The site on this TIGR00725 family protein posed a mixed chemical problem: a β-strand offered backbone hydrogen bonds, while the neighbouring helix presented aliphatic side chains interspersed with charged and polar ones. All structures and binding effects described here were computed, and none was measured.

Target sequence: MTKKVQILVIGHNDNGCTPTHEKIAYEIGCEVAKASCVLITGGLGGVMKAASQGAHDENGLTVGIIPQDDASFANEFCDVVIPSGMGID

Starting minibinder, 88 residues: NPLNLPIRIIIHNVKTKEDKKFAVRLAIKFAKGAKEDGYSKKDAVLAAFEVVWEHLSEEERREFIREVAKEIGGDEEEIERYVLKAAN

Structure prediction before any mutation:
């Protein structure tokens, strides 16, 4: 049974991300999934990908809301991809 | 801005006591992770504070400060000063 609490993780894409930041993000994703909460991210790389992987590894539901209008830009650990088409603004 | 971390956690729809307990647990895990990875105690505390502060009553905030001091080490008065400055 999925809780109504929504956990949004925002962070650097690949260019600004370090392994240390990815470790923190991954562990947060794991905890979100263990609590049966849905993980929401910007759906791209770096912190967002690490958090999505953590939740996915714990069999949680992940949602990526990406700025592009093409779902193929989302990282591989997003179960649901929402291409917003909002762009870089 | 209290955060030098490239990670933000935003929790929506916190309504029950159970939701608040989970939010606090998640915030403390975030702070411990940051401290273990070499971030300052101040940055770790402020990161956790940002996650939960608006969801907690005054009494719950005091309990949060005690829990943070216990979990990451530190003086409750020192931690309180960090978060009170950020809240104002």
């Amino acid at each position: 049974m999925t809780k109504k609490v929504q956990i949004l993780v925002i962070g650097h894409n690949d260019n600004g991300c370090t392994p240390t930041h990815e470790k923190i993000a991954y562990e947060i994703g794991c905890e979100v999934a263990k609590a049966s909460c849905v993980l929401i991210t910007g759906g791209l790389g770096g912190v967002m990908k690490a958090a999505s992987q953590g939740a996915h590894d714990e069999n949680g539901l992940t949602v990526g809301i990406i700025p592009q209008d093409d779902a193929s830009f989302a990282n591989e650990f997003c179960d649901v991809v929402i291409p917003s088409g909002m762009g870089i603004d | 801005n209290p955060l030098n971390l490239p990670i933000r956690i935003i929790i929506h729809n916190v309504k029950t006591k159970e939701d608040k307990k989970f939010a606090v647990r998640l915030a403390i895990k975030f702070a411990k992770g940051a401290k273990e990875d070499g971030y300052s105690k101040k940055d770790a505390v402020l990161a956790a504070f940002e996650v939960v502060w608006e969801h907690l009553s005054e009494e719950e905030r005091r309990e949060f400060i005690r829990e943070v001091a216990k979990e990451i080490g530190g003086d409750e008065e020192e931690i309180e000063r960090y978060v009170l400055k950020a809240a104002n």

The binder's strand paired with the target's strand, and its first helix lay against the target's helix. Each variant was built on and compared with the reference, the best design up to that point. Replacements always refer to the binder.

In p.Arg8Gln/p.Lys29Glu/p.Tyr39Phe, Arg8 had paired through its backbone with target Ile10, Lys29 had rested against target Glu27 and Glu31, and Tyr39 had hydrogen-bonded to target His21. The variant came out behind in the prediction. Gln8 kept the pairing, but Glu29 and Phe39 lost steady contact. Charge repulsion at position 29 and the missing hydroxyl at 39 were plausible causes.

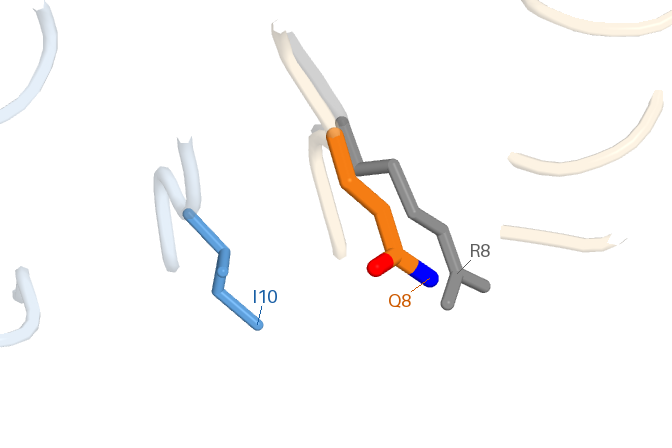
p.Arg8Gln beside target Ile10, with the old side chain gray, the new one orange and the target blue. These views use one predicted model apiece and draw its polar contacts as dashes; the text goes by what most predictions agree on, which may be fewer bonds.

The variant p.Ile7His/p.Asn13Tyr/p.Gly33Val replaced an isoleucine nestled against target His21, Ile24 and Val47, an asparagine bonded to the backbone of target Lys4, and a glycine grazing target Ile24. Computed binding went down sharply. No reliable binding arrangement emerged, possibly because histidine was too polar for the pocket or valine crowded the target helix.

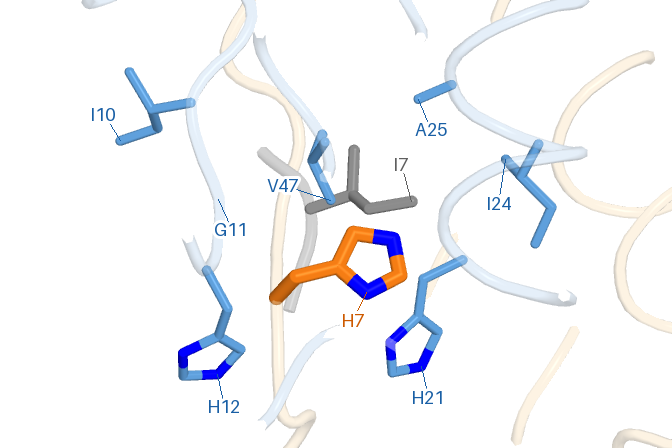
p.Ile7His among target His21, Ile24 and Val47.

In p.Ile7Lys/p.His12Gln/p.Asp37Trp, the same isoleucine changed along with His12, a backbone partner of target Gln6, and Asp37, which had touched target Thr20 and Ile24 and formed a salt bridge with Lys23. The set was predicted to impair binding severely. The binder could not be placed with confidence, and burying a lysine charge was a likely contributor.

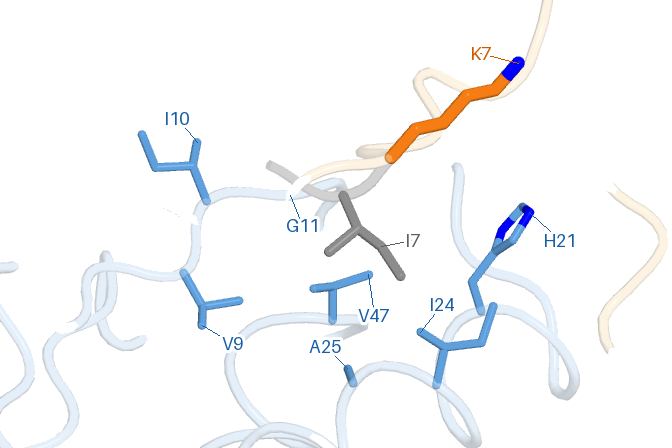
p.Ile7Lys, laid onto the earlier design's pose, near target His21, Ile24 and Val47.

The pair p.Ile7Val/p.Leu26Ala shortened both that pocket isoleucine and a leucine that had contacted target Ile7, Ile28 and Val32. It came out far behind in the prediction, without a dependable pose. Both new residues were nonpolar, which suggested that side-chain volume mattered at one or both positions.

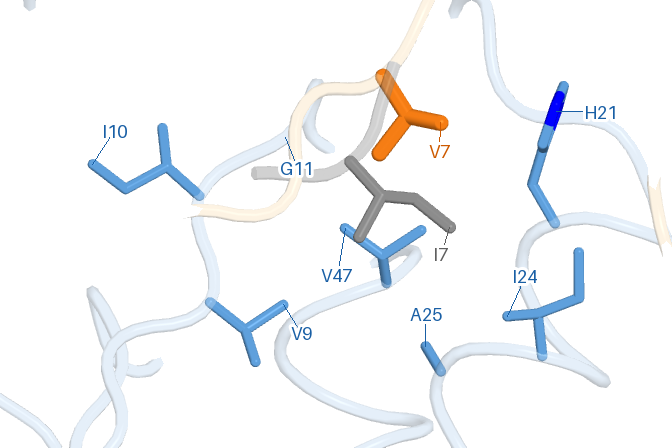
p.Ile7Val with target Val9, His21, Ile24 and Val47.

With p.Leu26Glu/p.Asp37Glu, glutamate replaced both the leucine on that aliphatic patch and the aspartate paired with target Lys23. The combination was predicted to be very harmful. The complex became uncertain, probably more from the cost of desolvating Glu26 than from lengthening the acid at 37.

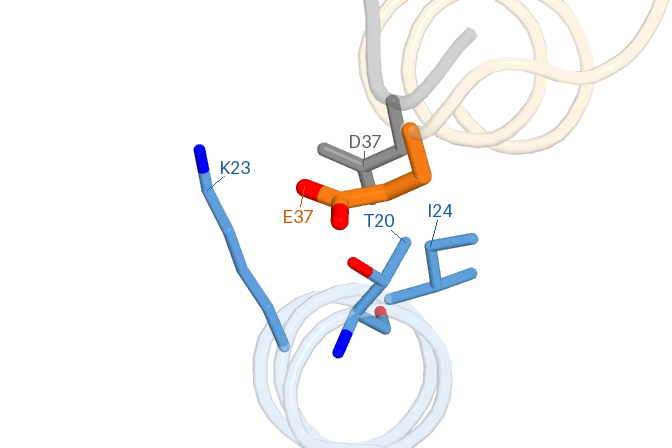
p.Asp37Glu, laid onto the earlier design's pose, beside target Thr20, Lys23 and Ile24.

In p.Pro6Ser/p.Ile9Ser/p.Glu18Asp, Pro6 had touched target His12 and His21 and shared a backbone hydrogen bond with the former, Ile9 had met target Ile28, and Glu18 had lacked a steady partner. Computed binding fell steeply, and no trustworthy pose remained. The serines may have removed too much nonpolar surface in and beside the binder's strand.

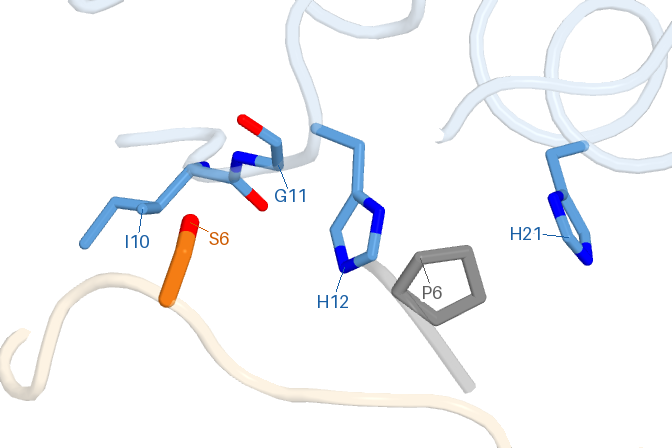
p.Pro6Ser, laid onto the earlier design's pose, near target His12 and His21.

The variant p.Ile10Lys/p.His12Arg/p.Ala23Ile changed the backbone partners of target Leu8 and Gln6, together with a helix alanine lacking steady target contact. It was predicted to improve binding and became the reference. Both pairings persisted, Lys10 leaned on target Leu8 as isoleucine had, Ile23 grazed target Val5, and binder Asn13 gained a hydrogen bond to the backbone of target Lys3. Long basic side chains probably fitted because their stems could pack while their charges stayed solvated, although no replacement could be credited alone.

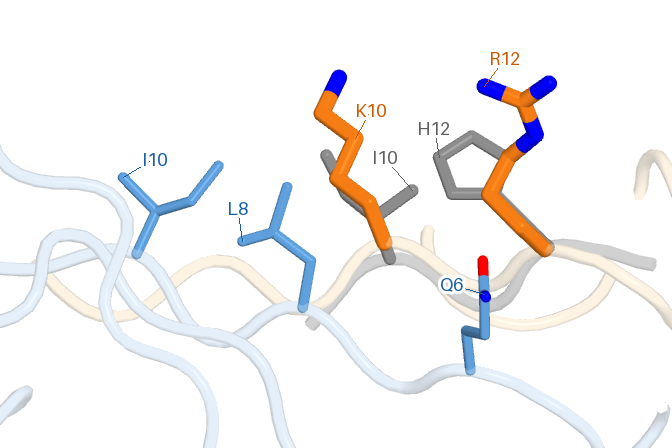
p.Ile10Lys/p.His12Arg with target Gln6, Leu8 and Ile10.

In p.Arg8Asp/p.Asp19Leu, Arg8 had paired with and lain against target Ile10, and Asp19 had touched target Val5. The variant came out far behind in the prediction, with its placement unresolved. Aspartate favors strands poorly and may have weakened the pairing, though an effect of Leu19 was not excluded.

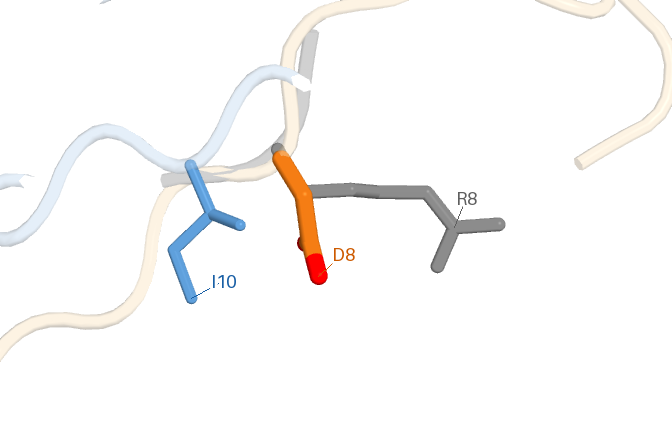
p.Arg8Asp next to target Ile10.

The set p.Ile9Arg/p.Asn13Tyr/p.Phe22Val altered the isoleucine on target Ile28, the asparagine bonded to the backbone of target Lys3 and Lys4, and a ring contacting target Ile7, Glu31, Ala35 and Cys37. It was predicted to impair binding greatly. No convincing complex formed; a charge on a nonpolar surface, a lost amide and a missing ring could each have contributed.

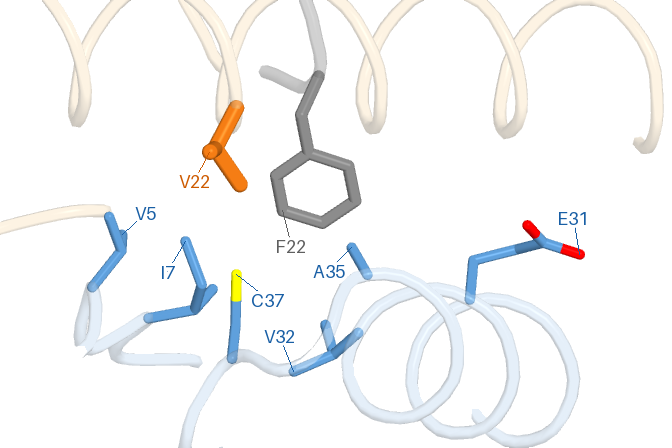
p.Phe22Val among target Ile7, Glu31, Ala35 and Cys37.

In p.Asp19Gln/p.Ala34Ile, Asp19 had rested on target Val5 and Ala34 had only brushed target Ile24. Computed binding went up markedly, and this variant became the reference. The new residues kept much the same contacts, but others shifted. Binder Ile7 reached target Ala25, Leu26 reached target Glu31, and Glu36 formed a salt bridge with target Lys23. Meanwhile, Pro6 stopped packing against target His12, Asn13 lost its bond to target Lys3, and Phe22 left target Ile7. The binder's helix may have settled differently, but the contacts did not clearly explain so large a gain.

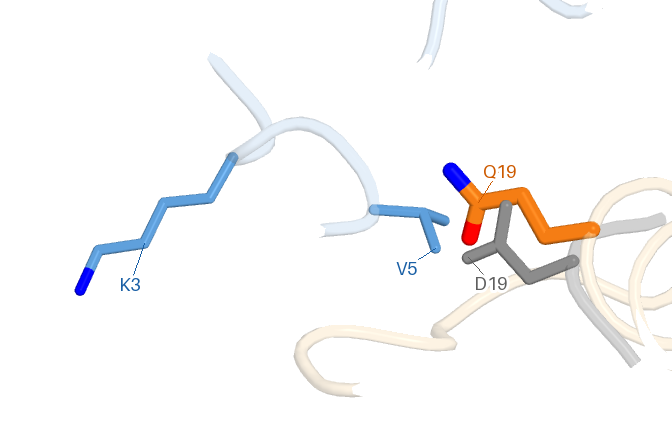
p.Asp19Gln near target Lys3 and Val5.

The pair p.Asn1Ser/p.Val24Ala changed the N-terminal residue and one in the first helix, neither in steady contact with the target. It came out ahead in the prediction and was carried forward as the reference. Neither new residue engaged the target, so the contacts left the gain unexplained.

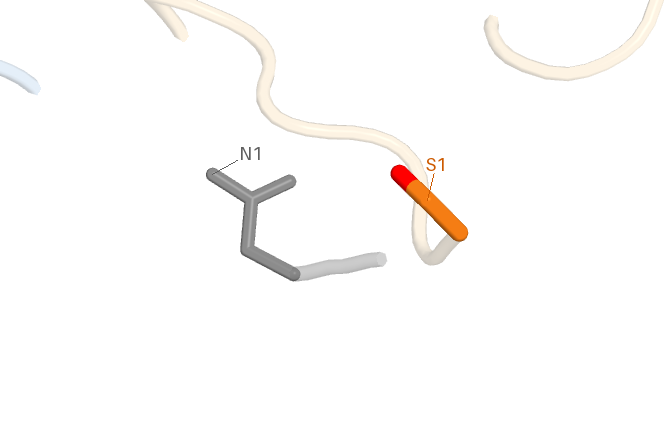
p.Asn1Ser, with the old binder laid onto the new pose and no target residue close enough to draw.

In p.Lys15Glu/p.Ile28Thr/p.Tyr39Phe, none of the old residues held a steady target contact, Tyr39 having by then lost its bond to target His21. The set was predicted to be harmless but no better, and the reference stayed. Glu15 skimmed target Thr2, and binder Leu26 regained contact with target Val32. The tyrosine hydroxyl appeared dispensable in this background.

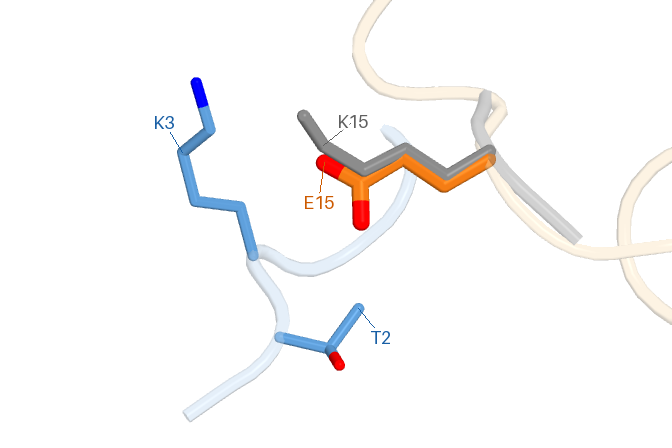
p.Lys15Glu near target Thr2 and Lys3.

The variant p.Pro6Ser/p.Asn13Thr changed the residues flanking the binder's strand: Pro6 had lain against target His21, while Asn13 had touched target Lys3 and bonded to the Lys4 backbone. Computed binding went down substantially. Ser6 hydrogen-bonded to target His21 and, through its backbone, to target His12, whereas Thr13 merely brushed target Val5 and Gln6. The new bonds apparently failed to offset the loss of proline's rigidity, asparagine's reach, or both.

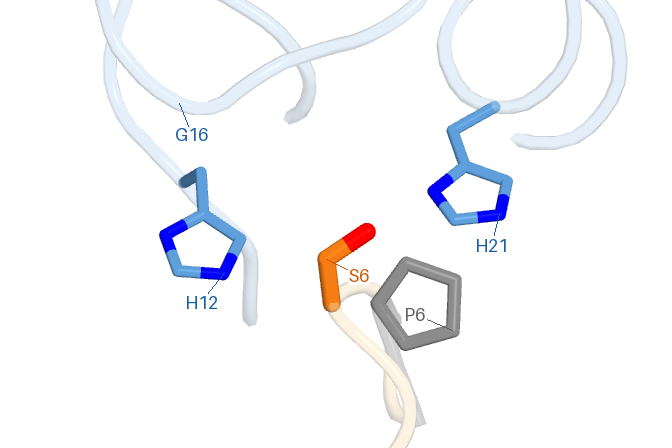
p.Pro6Ser with target His12, Gly16 and His21.

In p.Pro6Tyr/p.Lys29Arg, larger residues replaced the proline on target His21 and the lysine on target Glu27 and Glu31. The pair was predicted to be strongly harmful. Tyr6 contacted target His12, His21 and Ile24, and Arg29 formed a salt bridge with target Glu31. However, binder Ile7 lost target His21 and Ile24 while gaining Val9, suggesting that tyrosine had displaced it from its seat.

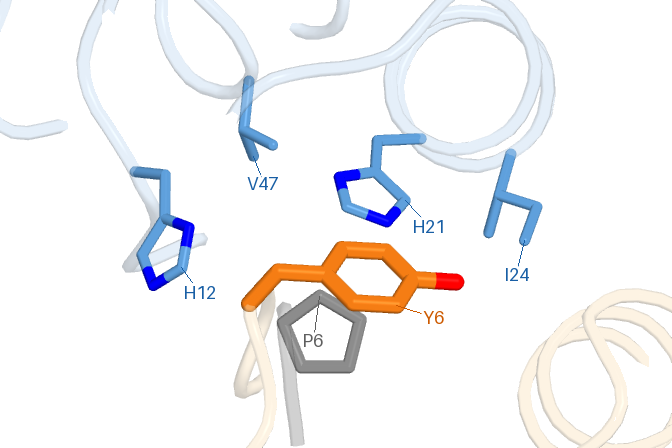
p.Pro6Tyr among target His12, His21, Ile24 and Val47.

The pair p.Ile11Glu/p.Leu26Thr replaced residues that had both touched target Ile7, with Leu26 also reaching target Ile28 and Glu31. It was predicted to impair binding heavily, and the binder's position became uncertain. Polar groups probably matched the aliphatic patch poorly.

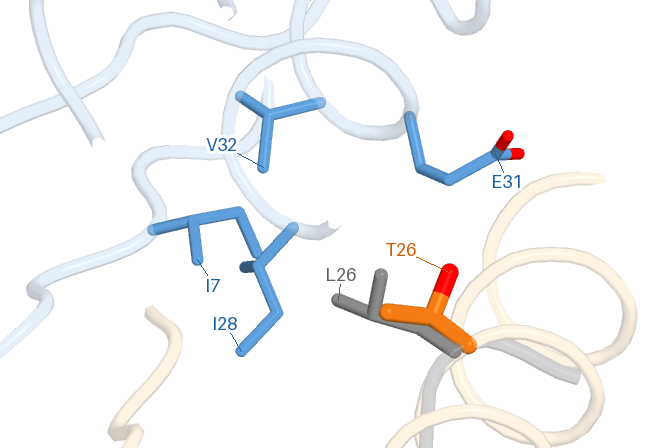
p.Leu26Thr with target Ile7, Ile28, Glu31 and Val32.

In p.Glu18Lys/p.Ile72Val, the old residues lay in the binder's first and third helices without lasting target contact. Computed binding was essentially unchanged, and the reference was retained. The new residues also stayed clear of the target, which probably explained why even a charge reversal was tolerated.

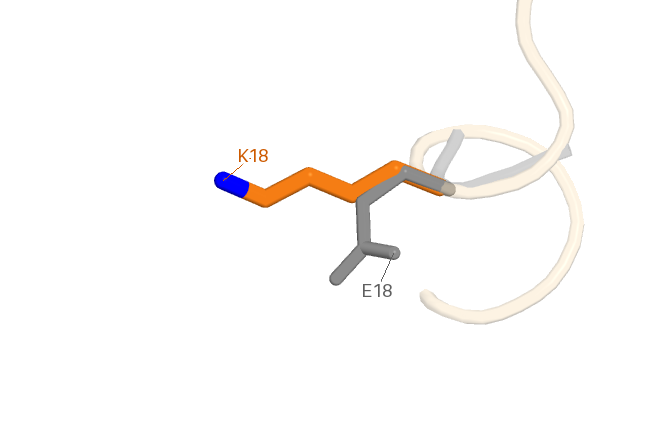
p.Glu18Lys, with no target residue near enough to draw.

The variant p.Phe49Tyr/p.Glu50Met/p.Glu59Lys altered residues of the second and third helices that had no steady target partners. It came out about level in the prediction and was not kept. No new contacts formed, consistent with positions outside the interface.

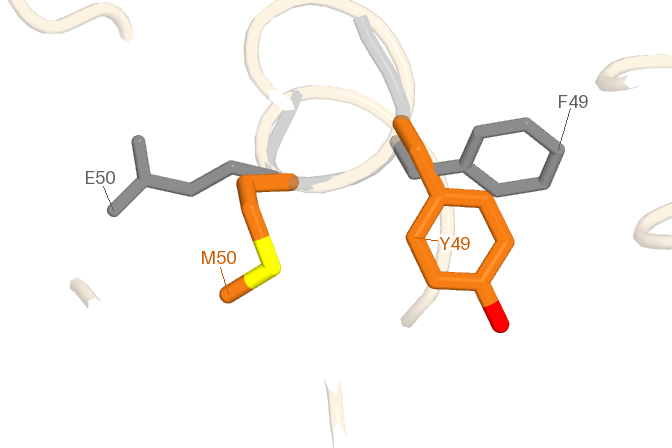
p.Phe49Tyr/p.Glu50Met, with no target residue within drawing distance.

The best design overall carried p.Asn1Ser/p.Ile10Lys/p.His12Arg/p.Asp19Gln/p.Ala23Ile/p.Val24Ala/p.Ala34Ile. It came out far ahead of the start in the prediction, with a confidently modelled interface.

Final sequence: SPLNLPIRIKIRNVKTKEQKKFIARLAIKFAKGIKEDGYSKKDAVLAAFEVVWEHLSEEERREFIREVAKEIGGDEEEIERYVLKAAN

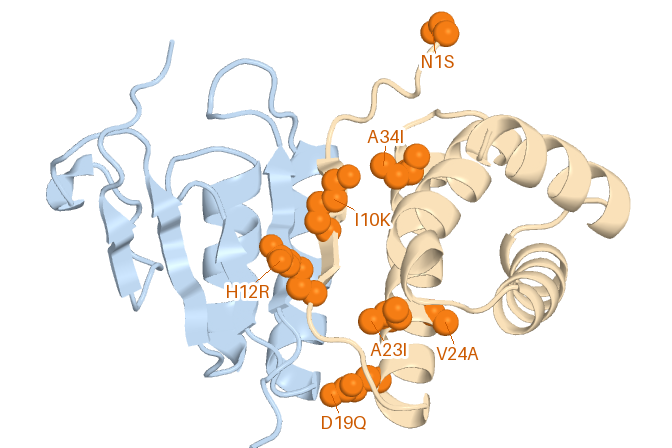
The final complex, with the target pale blue, the binder pale orange and side chains differing from the start as orange spheres.

The predictions favored a binder that paired positions 8, 10 and 12 with the target's strand and covered the adjacent nonpolar surface with full-sized hydrophobic side chains. Binder Ile7 sat against target His21, Ile24 and Val47, while binder Ile9, Ile11, Phe22, Leu26 and Phe30 covered the region of target Ile7, Ile24, Ile28 and Ala35. At the margins, the favored design kept a compact Pro6, the hydrogen-bonding amide of Asn13, a basic Lys29 beside the target's glutamates, and a polar Asp37 by target Thr20 and His21.

Predicted gains arose in groups around this core: Lys10 and Arg12 with Ile23, Gln19 with Ile34, and Ser1 with Ala24. The predictions disfavored combinations that shrank the core residues or made them polar, put an acid at position 8 or 29, or replaced Pro6 or Asn13, even when new hydrogen bonds or a salt bridge appeared in exchange.